User: What is the target, and where does the binder sit on it?

Reply: The target is CcdB from Providencia, the toxin of a type II toxin-antitoxin system. The site combines its C-terminal helix with neighboring loops and strands, and the binder is a 63-residue minibinder with two helices. Nothing here comes from an assay: the structures and all effects on binding are a model's predictions.

User: Here is the target: MQFIVYEYKRVSHYKMFVDVQSDIVNTPGRRMVIPLIESHNLSEKVSHSLFPVVNINGNDYRVMTTELTSVSETVMGKVTSDICTDADTIKNAINLMFWGV

And here is the starting design: SREEIERKYEEAKRRFAAKVEEYRRKAEEDPENREYYLAEVEKYERYLEAAEHVMFIFLEDLN

Predicted complex (target, then binder):
Amino acid sequence: MQFIVYEYKRVSHYKMFVDVQSDIVNTPGRRMVIPLIESHNLSEKVSHSLFPVVNINGNDYRVMTTELTSVSETVMGKVTSDICTDADTIKNAINLMFWGV
Amino acid sequence: SREEIERKYEEAKRRFAAKVEEYRRKAEEDPENREYYLAEVEKYERYLEAAEHVMFIFLEDLN
């Protein structure tokens, strides 16, 4: 579901990801997602507009926007959060990545 | 407007396709760094595949 955060079911370099797929796009068995990394693992010099900070259960993560990818629903694990209140921030980051502004 | 978003989407696809071609050429011309260039090719190919999905993320907000 869009803006729901999931754990990966399998071992991954990233522990969690956020679903960003629009409800009007139907791709059976796959979702468009962006991985999340704990904020302390990324330099503060890295753009906060392109790689925004979101808070998940009291911890800060960076949205790794340039790592946007399609994943199988089979790797989507436990729901950890709903970050729909960050939707505009995340959409702006995607816009910066794809359209250069 | 829908038309403006569609035009931006097509421009982004052209830019990503150009990057794919650029990095494929660099991989042939500079084999010492081939692994790096092919990783960039893979990245921009993912963006091309994702581009329609990304466009619809923004189209869903239109009136």

How do they meet?

Reply: The binder's first helix lies against target Phe98 and Trp99. Its second runs from target Thr66 past Met32 and Phe98 to Val25 and Lys91, which forms salt bridges with binder Glu60 and Asp61. Each mutant is compared with the template, meaning the best design so far.

User: What does p.Ile5Tyr do, early in the binder's first helix?

Reply: It ranks lower, so the starting design remains the template. Ile5 has no steady contact with the target, and the mutant cannot be placed with confidence, so the contacts leave this loss unexplained.

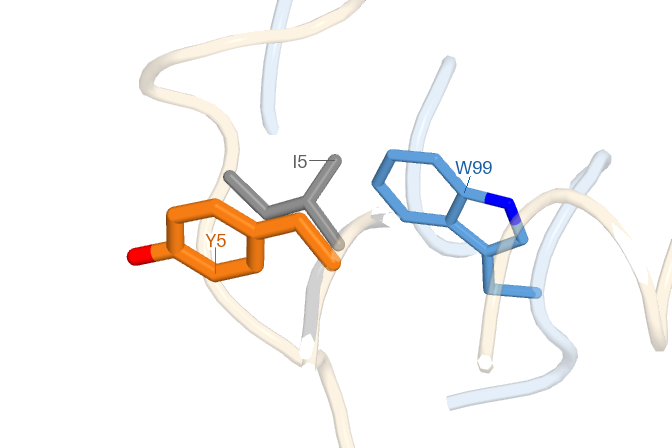
The p.Ile5Tyr mutant is laid onto the template's pose near target Trp99, with the old side chain gray, the new one orange and the target blue. Each close-up shows one of several predicted models, with close polar atoms joined by dashes; the text goes by what most predictions agree on, which may be fewer bonds.

User: And p.Lys8Arg, one turn along?

Reply: The ranking is essentially unchanged, and Lys8 stays. Both side chains pack against target Trp99. Each is long, flexible and positively charged, so they probably cover the indole ring in much the same way.

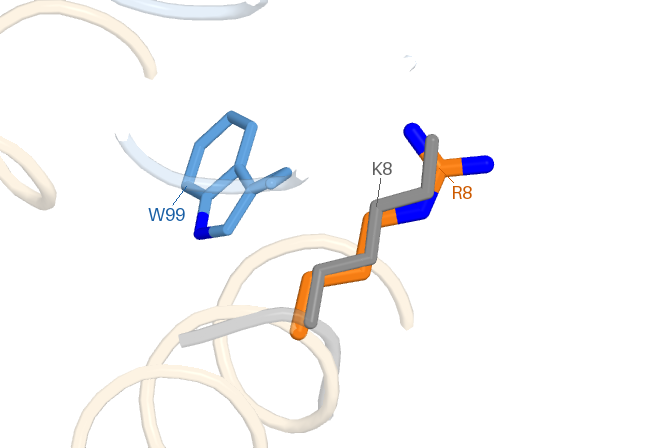
The p.Lys8Arg mutation is shown with target Trp99.

User: How does p.Tyr47Met fare in the second helix?

Reply: Predicted binding is weaker, and the mutation is dropped. Binder Tyr47 hydrogen-bonds to the backbone of target Thr66 and packs against Thr66 and Met97. The mutant has no reliable pose. Methionine offers neither a ring nor a side-chain hydrogen-bond donor, and either absence could matter.

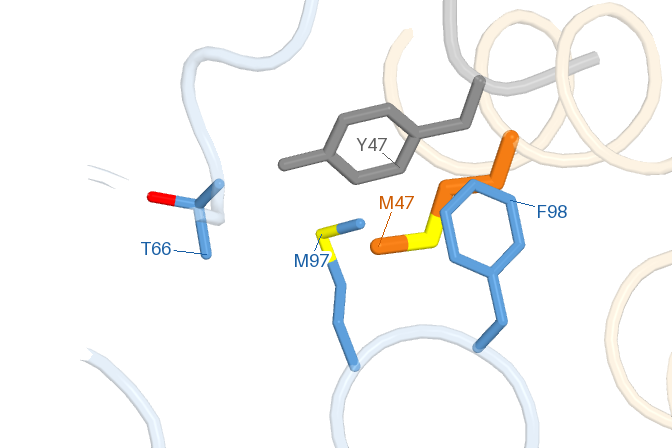
The p.Tyr47Met mutation is shown with target Thr66, Met97 and Phe98.

User: What about p.Glu6Tyr/p.Tyr47Trp/p.Phe58Trp?

Reply: The calculation favors this mutant, which becomes the template. Binder position 6 makes no steady contact before or after. Trp47 preserves the tyrosine's hydrogen bond and packing, consistent with an aromatic donor suiting that spot. Phe58 lies against target Lys91 and Asn95, whereas Trp58 hydrogen-bonds to Asn95 and packs on it and Trp99.

Nearby contacts shift too: binder His53 trades target Thr27 for Gln21, and binder Glu60 loses its bond to target Gln2 and approaches the like-charged Asp23. With the mutations arriving together, none can take the credit alone.

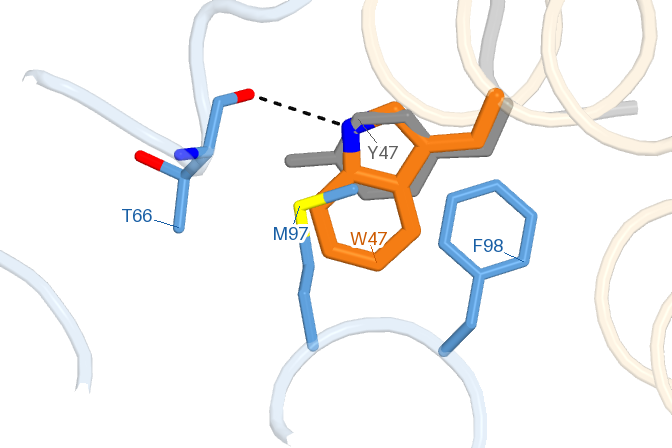
The p.Tyr47Trp mutation is shown with target Thr66, Met97 and Phe98.

User: What happens with p.Phe16Leu in the first helix?

Reply: It is disfavored by the calculation, so Phe16 is retained. That binder ring packs against target Phe98, and with leucine the pose is uncertain. Leucine is hydrophobic too, which suggests that the size or flat face of the ring matters.

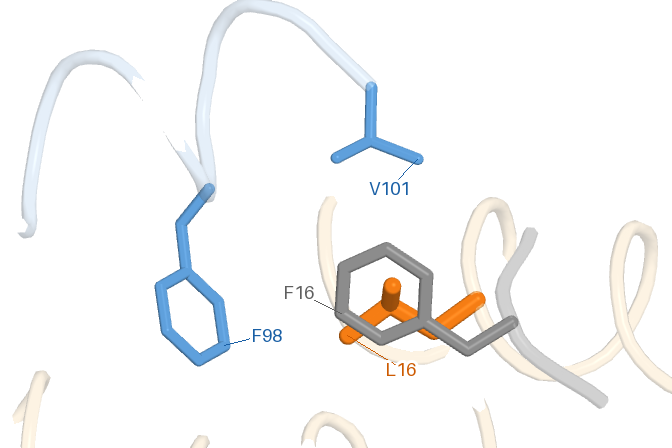
The p.Phe16Leu mutation is shown with target Phe98 and Val101.

User: And p.Val54Ala in the second helix?

Reply: Predicted binding is much stronger, making this the new template. Binder Val54 packs on target Ile94 and Phe98, while Ala54 packs on Phe98 and Trp99. Binder Tyr9 now reaches Trp99, and Ala50 reaches Phe98. Binder Arg46 exchanges a salt bridge with target Glu67 for a hydrogen bond to the Leu68 backbone. Binder Trp58 loses its hydrogen bond, but Glu60 moves clear of target Asp23.

Alanine is smaller and better suited to helices than valine, and it plausibly lets the binder settle more snugly around the target's aromatic pair.

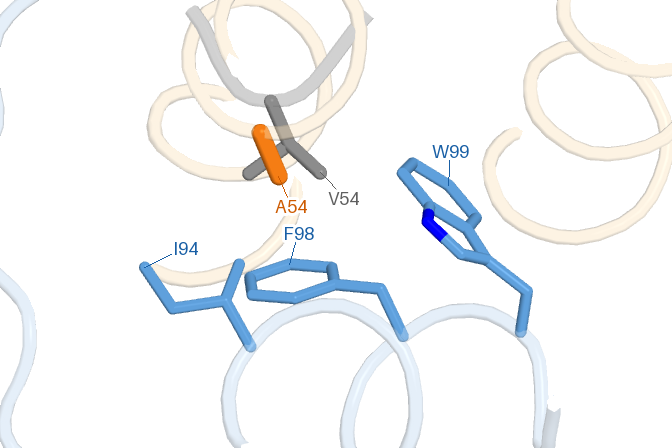
The p.Val54Ala mutation is shown with target Ile94, Phe98 and Trp99.

User: What comes of the reversion p.Trp58Phe?

Reply: It ranks far lower, and Trp58 stays. In this template the binder's tryptophan spans target Asn95, Trp99 and Val101, and the mutant has no dependable pose. Although the starting design accommodates phenylalanine, the present arrangement seems to need the larger ring.

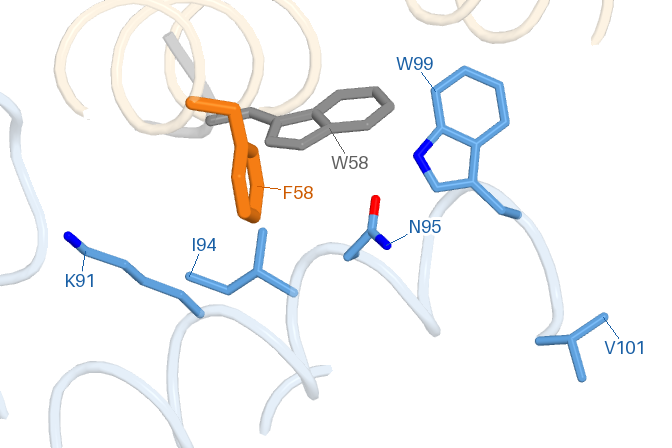
The p.Trp58Phe mutation is shown with target Lys91, Ile94, Asn95, Trp99 and Val101.

User: How about p.Tyr9Val in the first helix?

Reply: The calculation strongly disfavors it, leaving the template as it is. Binder Tyr9 rests against target Trp99, and the valine mutant cannot be docked reliably. A short, branched side chain probably falls short of that ring and may also weaken the helix.

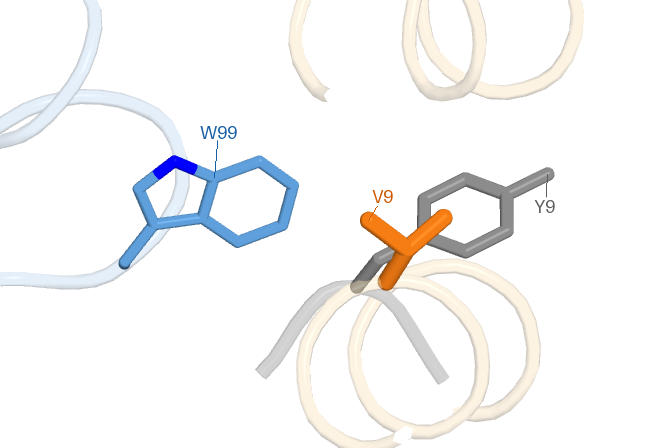
The p.Tyr9Val mutation is shown with target Trp99.

User: What does p.Arg46His/p.Ala51Met/p.Asn63Phe do?

Reply: Predicted binding is much weaker, and none of these is kept. In the template, Arg46 hydrogen-bonds to the backbone of target Thr66 and Leu68, Ala51 packs on target Phe98, and the terminal Asn63 has no steady contact. The mutant's placement is uncertain. Histidine may be too short or methionine too bulky, but the effects cannot be separated.

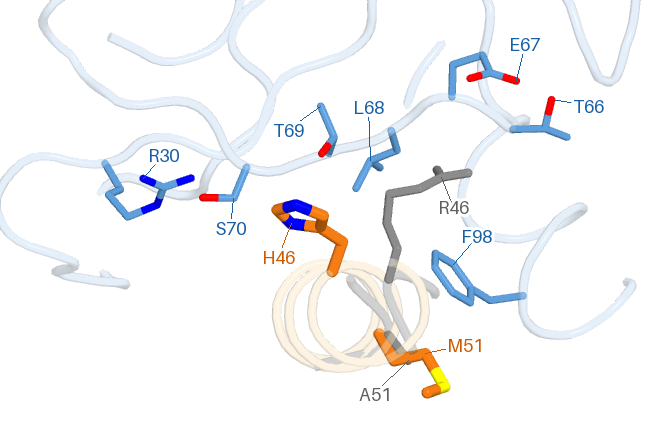
The p.Arg46His and p.Ala51Met mutations are shown with target residues including Thr66, Leu68 and Phe98.

User: And p.Ala50Ser in the second helix?

Reply: This mutant ranks far below the template and is set aside. Binder Ala50 puts its methyl group against target Phe98, and serine yields no trustworthy pose. A polar hydroxyl is likely a poor match for that hydrophobic surface.

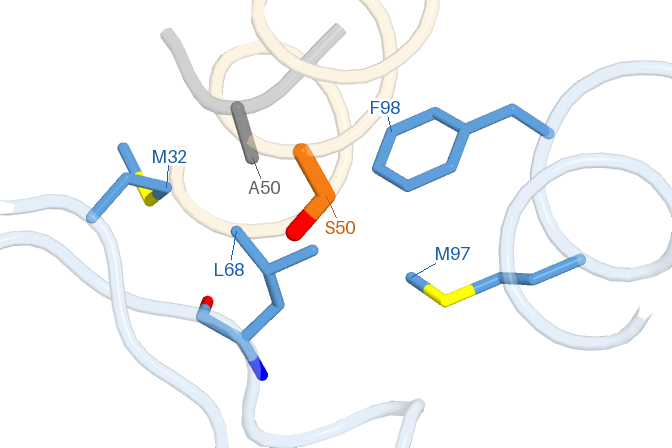
The p.Ala50Ser mutant is laid onto the template's pose near target Met32, Leu68, Met97 and Phe98.

User: What about p.Ala12Ile/p.Trp47Thr/p.Trp58Leu?

Reply: It is heavily disfavored by the calculation, so the template stands. Binder Ala12 packs on target Trp99, Trp47 engages Thr66 and Met97, and Trp58 covers Asn95, Trp99 and Val101. The mutant has no convincing pose. Losing both indoles fits the earlier losses at those positions, though isoleucine might also crowd Trp99, and no one mutation can be blamed.

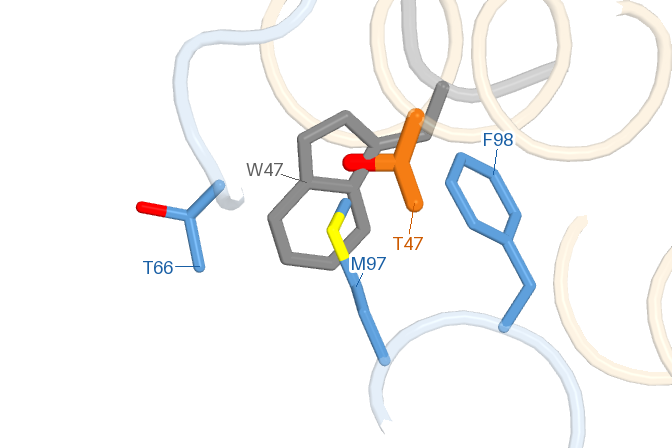
The p.Trp47Thr mutation is shown near target Thr66, Met97 and Phe98, with the mutant laid onto the template's pose.

User: How does p.Glu21Ser fare in the first helix?

Reply: It ranks higher and is carried forward in the template. Neither glutamate nor serine at this binder position touches the target steadily. The mutation removes a negative charge, but the contacts do not account for the gain.

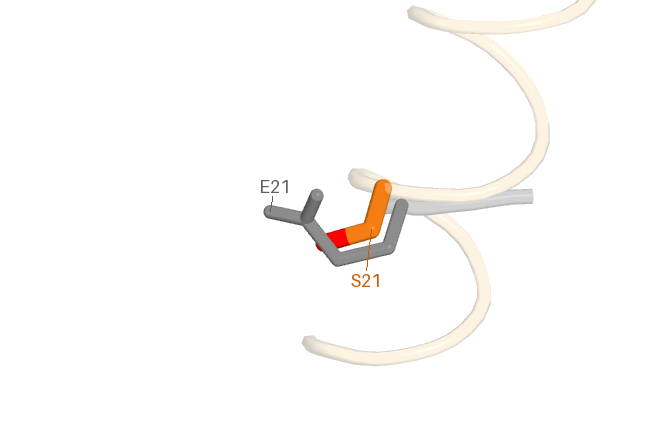
The p.Glu21Ser mutation is shown with no target residue close enough to draw.

User: And p.Glu52Trp in the second helix?

Reply: Predicted binding is stronger, so Trp52 joins the template. Glu52 has no steady contact, whereas tryptophan packs against target Val25, probably extending the hydrophobic interface. Binder Glu49 also takes over from Ala50 at target Met32, Ala50 gains target Leu68, and binder Met55 loses touch with target Trp99.

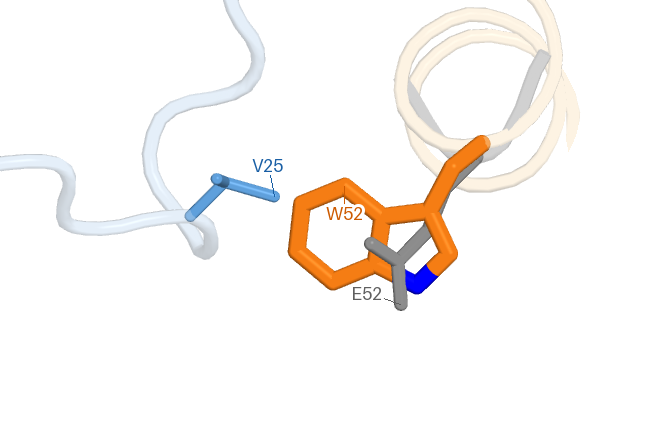
The p.Glu52Trp mutation is shown with target Val25.

User: What does p.Ala50Ser do on this template?

Reply: Again it ranks far lower, and Ala50 stays. Serine keeps alanine's packing on target Leu68 and Phe98 and even adds a hydrogen bond to the Leu68 backbone. However, binder Glu49 loses target Met32, and binder His53 loses target Gln21. The new bond apparently fails to repay the cost of placing a hydroxyl among hydrophobic groups.

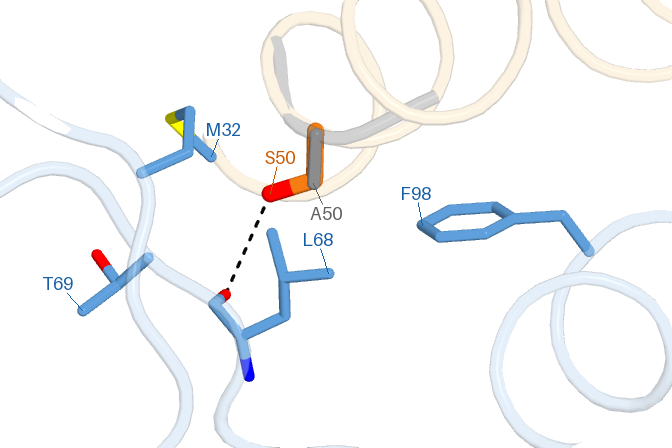
The p.Ala50Ser mutation is shown with target Met32, Leu68, Thr69 and Phe98.

User: What about its neighbor, p.Ala51Pro?

Reply: The calculation disfavors it sharply, and it is not kept. Binder Ala51 sits against target Phe98, while the proline mutant's pose is unresolved. Proline lacks the backbone NH that a helix relies on, so it probably distorts the middle of this binding surface.

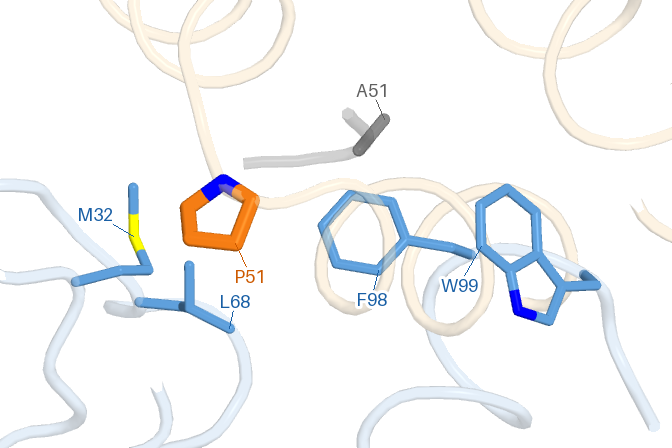
The p.Ala51Pro mutant is laid onto the template's pose near target Met32, Leu68, Phe98 and Trp99.

User: Back in the first helix, how does p.Lys8Trp do?

Reply: Predicted binding is far weaker, so the template keeps Lys8 and its packing on target Trp99. The mutant cannot be positioned with confidence. A rigid double ring may not fit where lysine and arginine do.

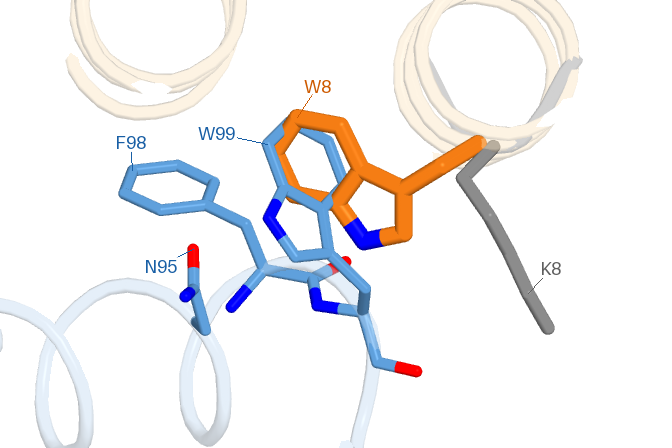
The p.Lys8Trp mutant is laid onto the template's pose near target Asn95, Phe98 and Trp99.

User: And p.Arg15Pro?

Reply: It ranks much lower and is discarded. Binder Arg15 hydrogen-bonds to the backbone of target Phe98, whereas proline makes no steady contact. Binder Trp47 gains packing on Phe98, but Arg46 loses its hold on target Thr66, Leu68 and Thr69. Both the missing hydrogen bond and a disturbed first helix could contribute.

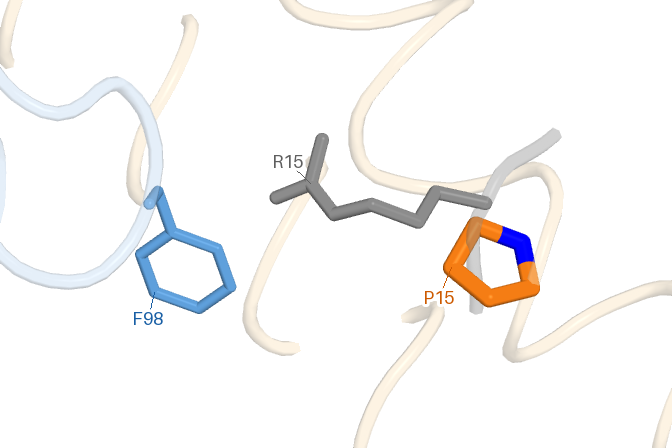
The p.Arg15Pro mutation is shown with target Phe98.

User: What happens with p.Lys8Tyr?

Reply: Predicted binding is about the same, so Lys8 remains. Tyrosine keeps the packing on target Trp99 and adds Val101, with no clear benefit. This binder position thus tolerates a ring and the loss of charge, pointing to tryptophan's size or shape as the likely problem.

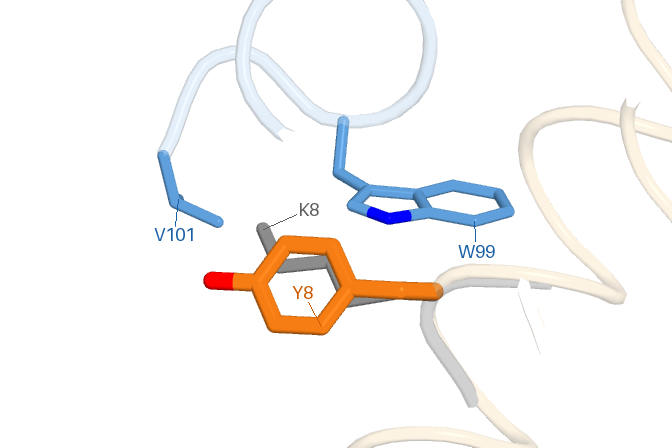
The p.Lys8Tyr mutation is shown with target Trp99 and Val101.

User: Which design is best overall?

Reply: The one carrying p.Glu6Tyr/p.Glu21Ser/p.Tyr47Trp/p.Glu52Trp/p.Val54Ala/p.Phe58Trp. It ranks far higher than the start, and its interface is predicted with confidence.

Its sequence is: SREEIYRKYEEAKRRFAAKVSEYRRKAEEDPENREYYLAEVEKYERWLEAAWHAMFIWLEDLN

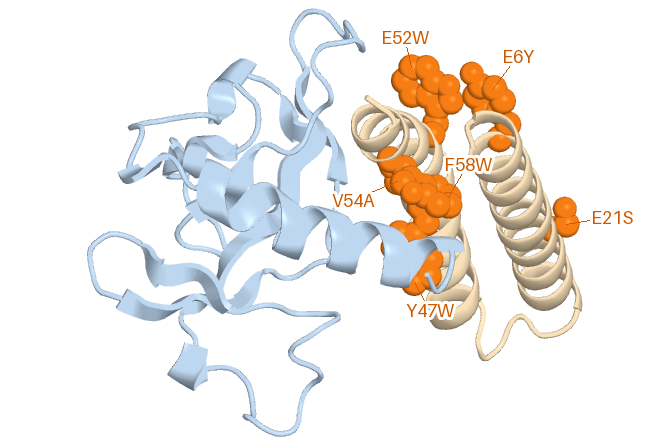
The final complex is shown with the target pale blue, the binder pale orange and side chains that differ from the start as orange spheres.

User: So what does this target want from a binder?

Reply: The predictions favor a close fit around target Phe98 and Trp99. On the binder, that means alanines at 50, 51 and 54, flanked by aromatic Tyr9, Phe16 and Trp58. Position 47 appears to suit an aromatic hydrogen-bond donor facing target Thr66, and tryptophan at 52 is favored against target Val25. Position 8 accepts lysine, arginine or tyrosine.

Around this core, binder Arg15 and Arg46 bond to the target's backbone. Binder Phe56 covers target Ile24 and Val25, and binder Glu60 and Asp61 pair with target Lys91, though no mutant tests those three positions.

The predictions argue against shrinking the core aromatics, a hydroxyl at 50, valine's bulk at 54, tryptophan at 8, and proline within either helix. An added contact is not enough in itself, and the favored side chains appear to be those whose size and polarity let both helices sit snugly on the target.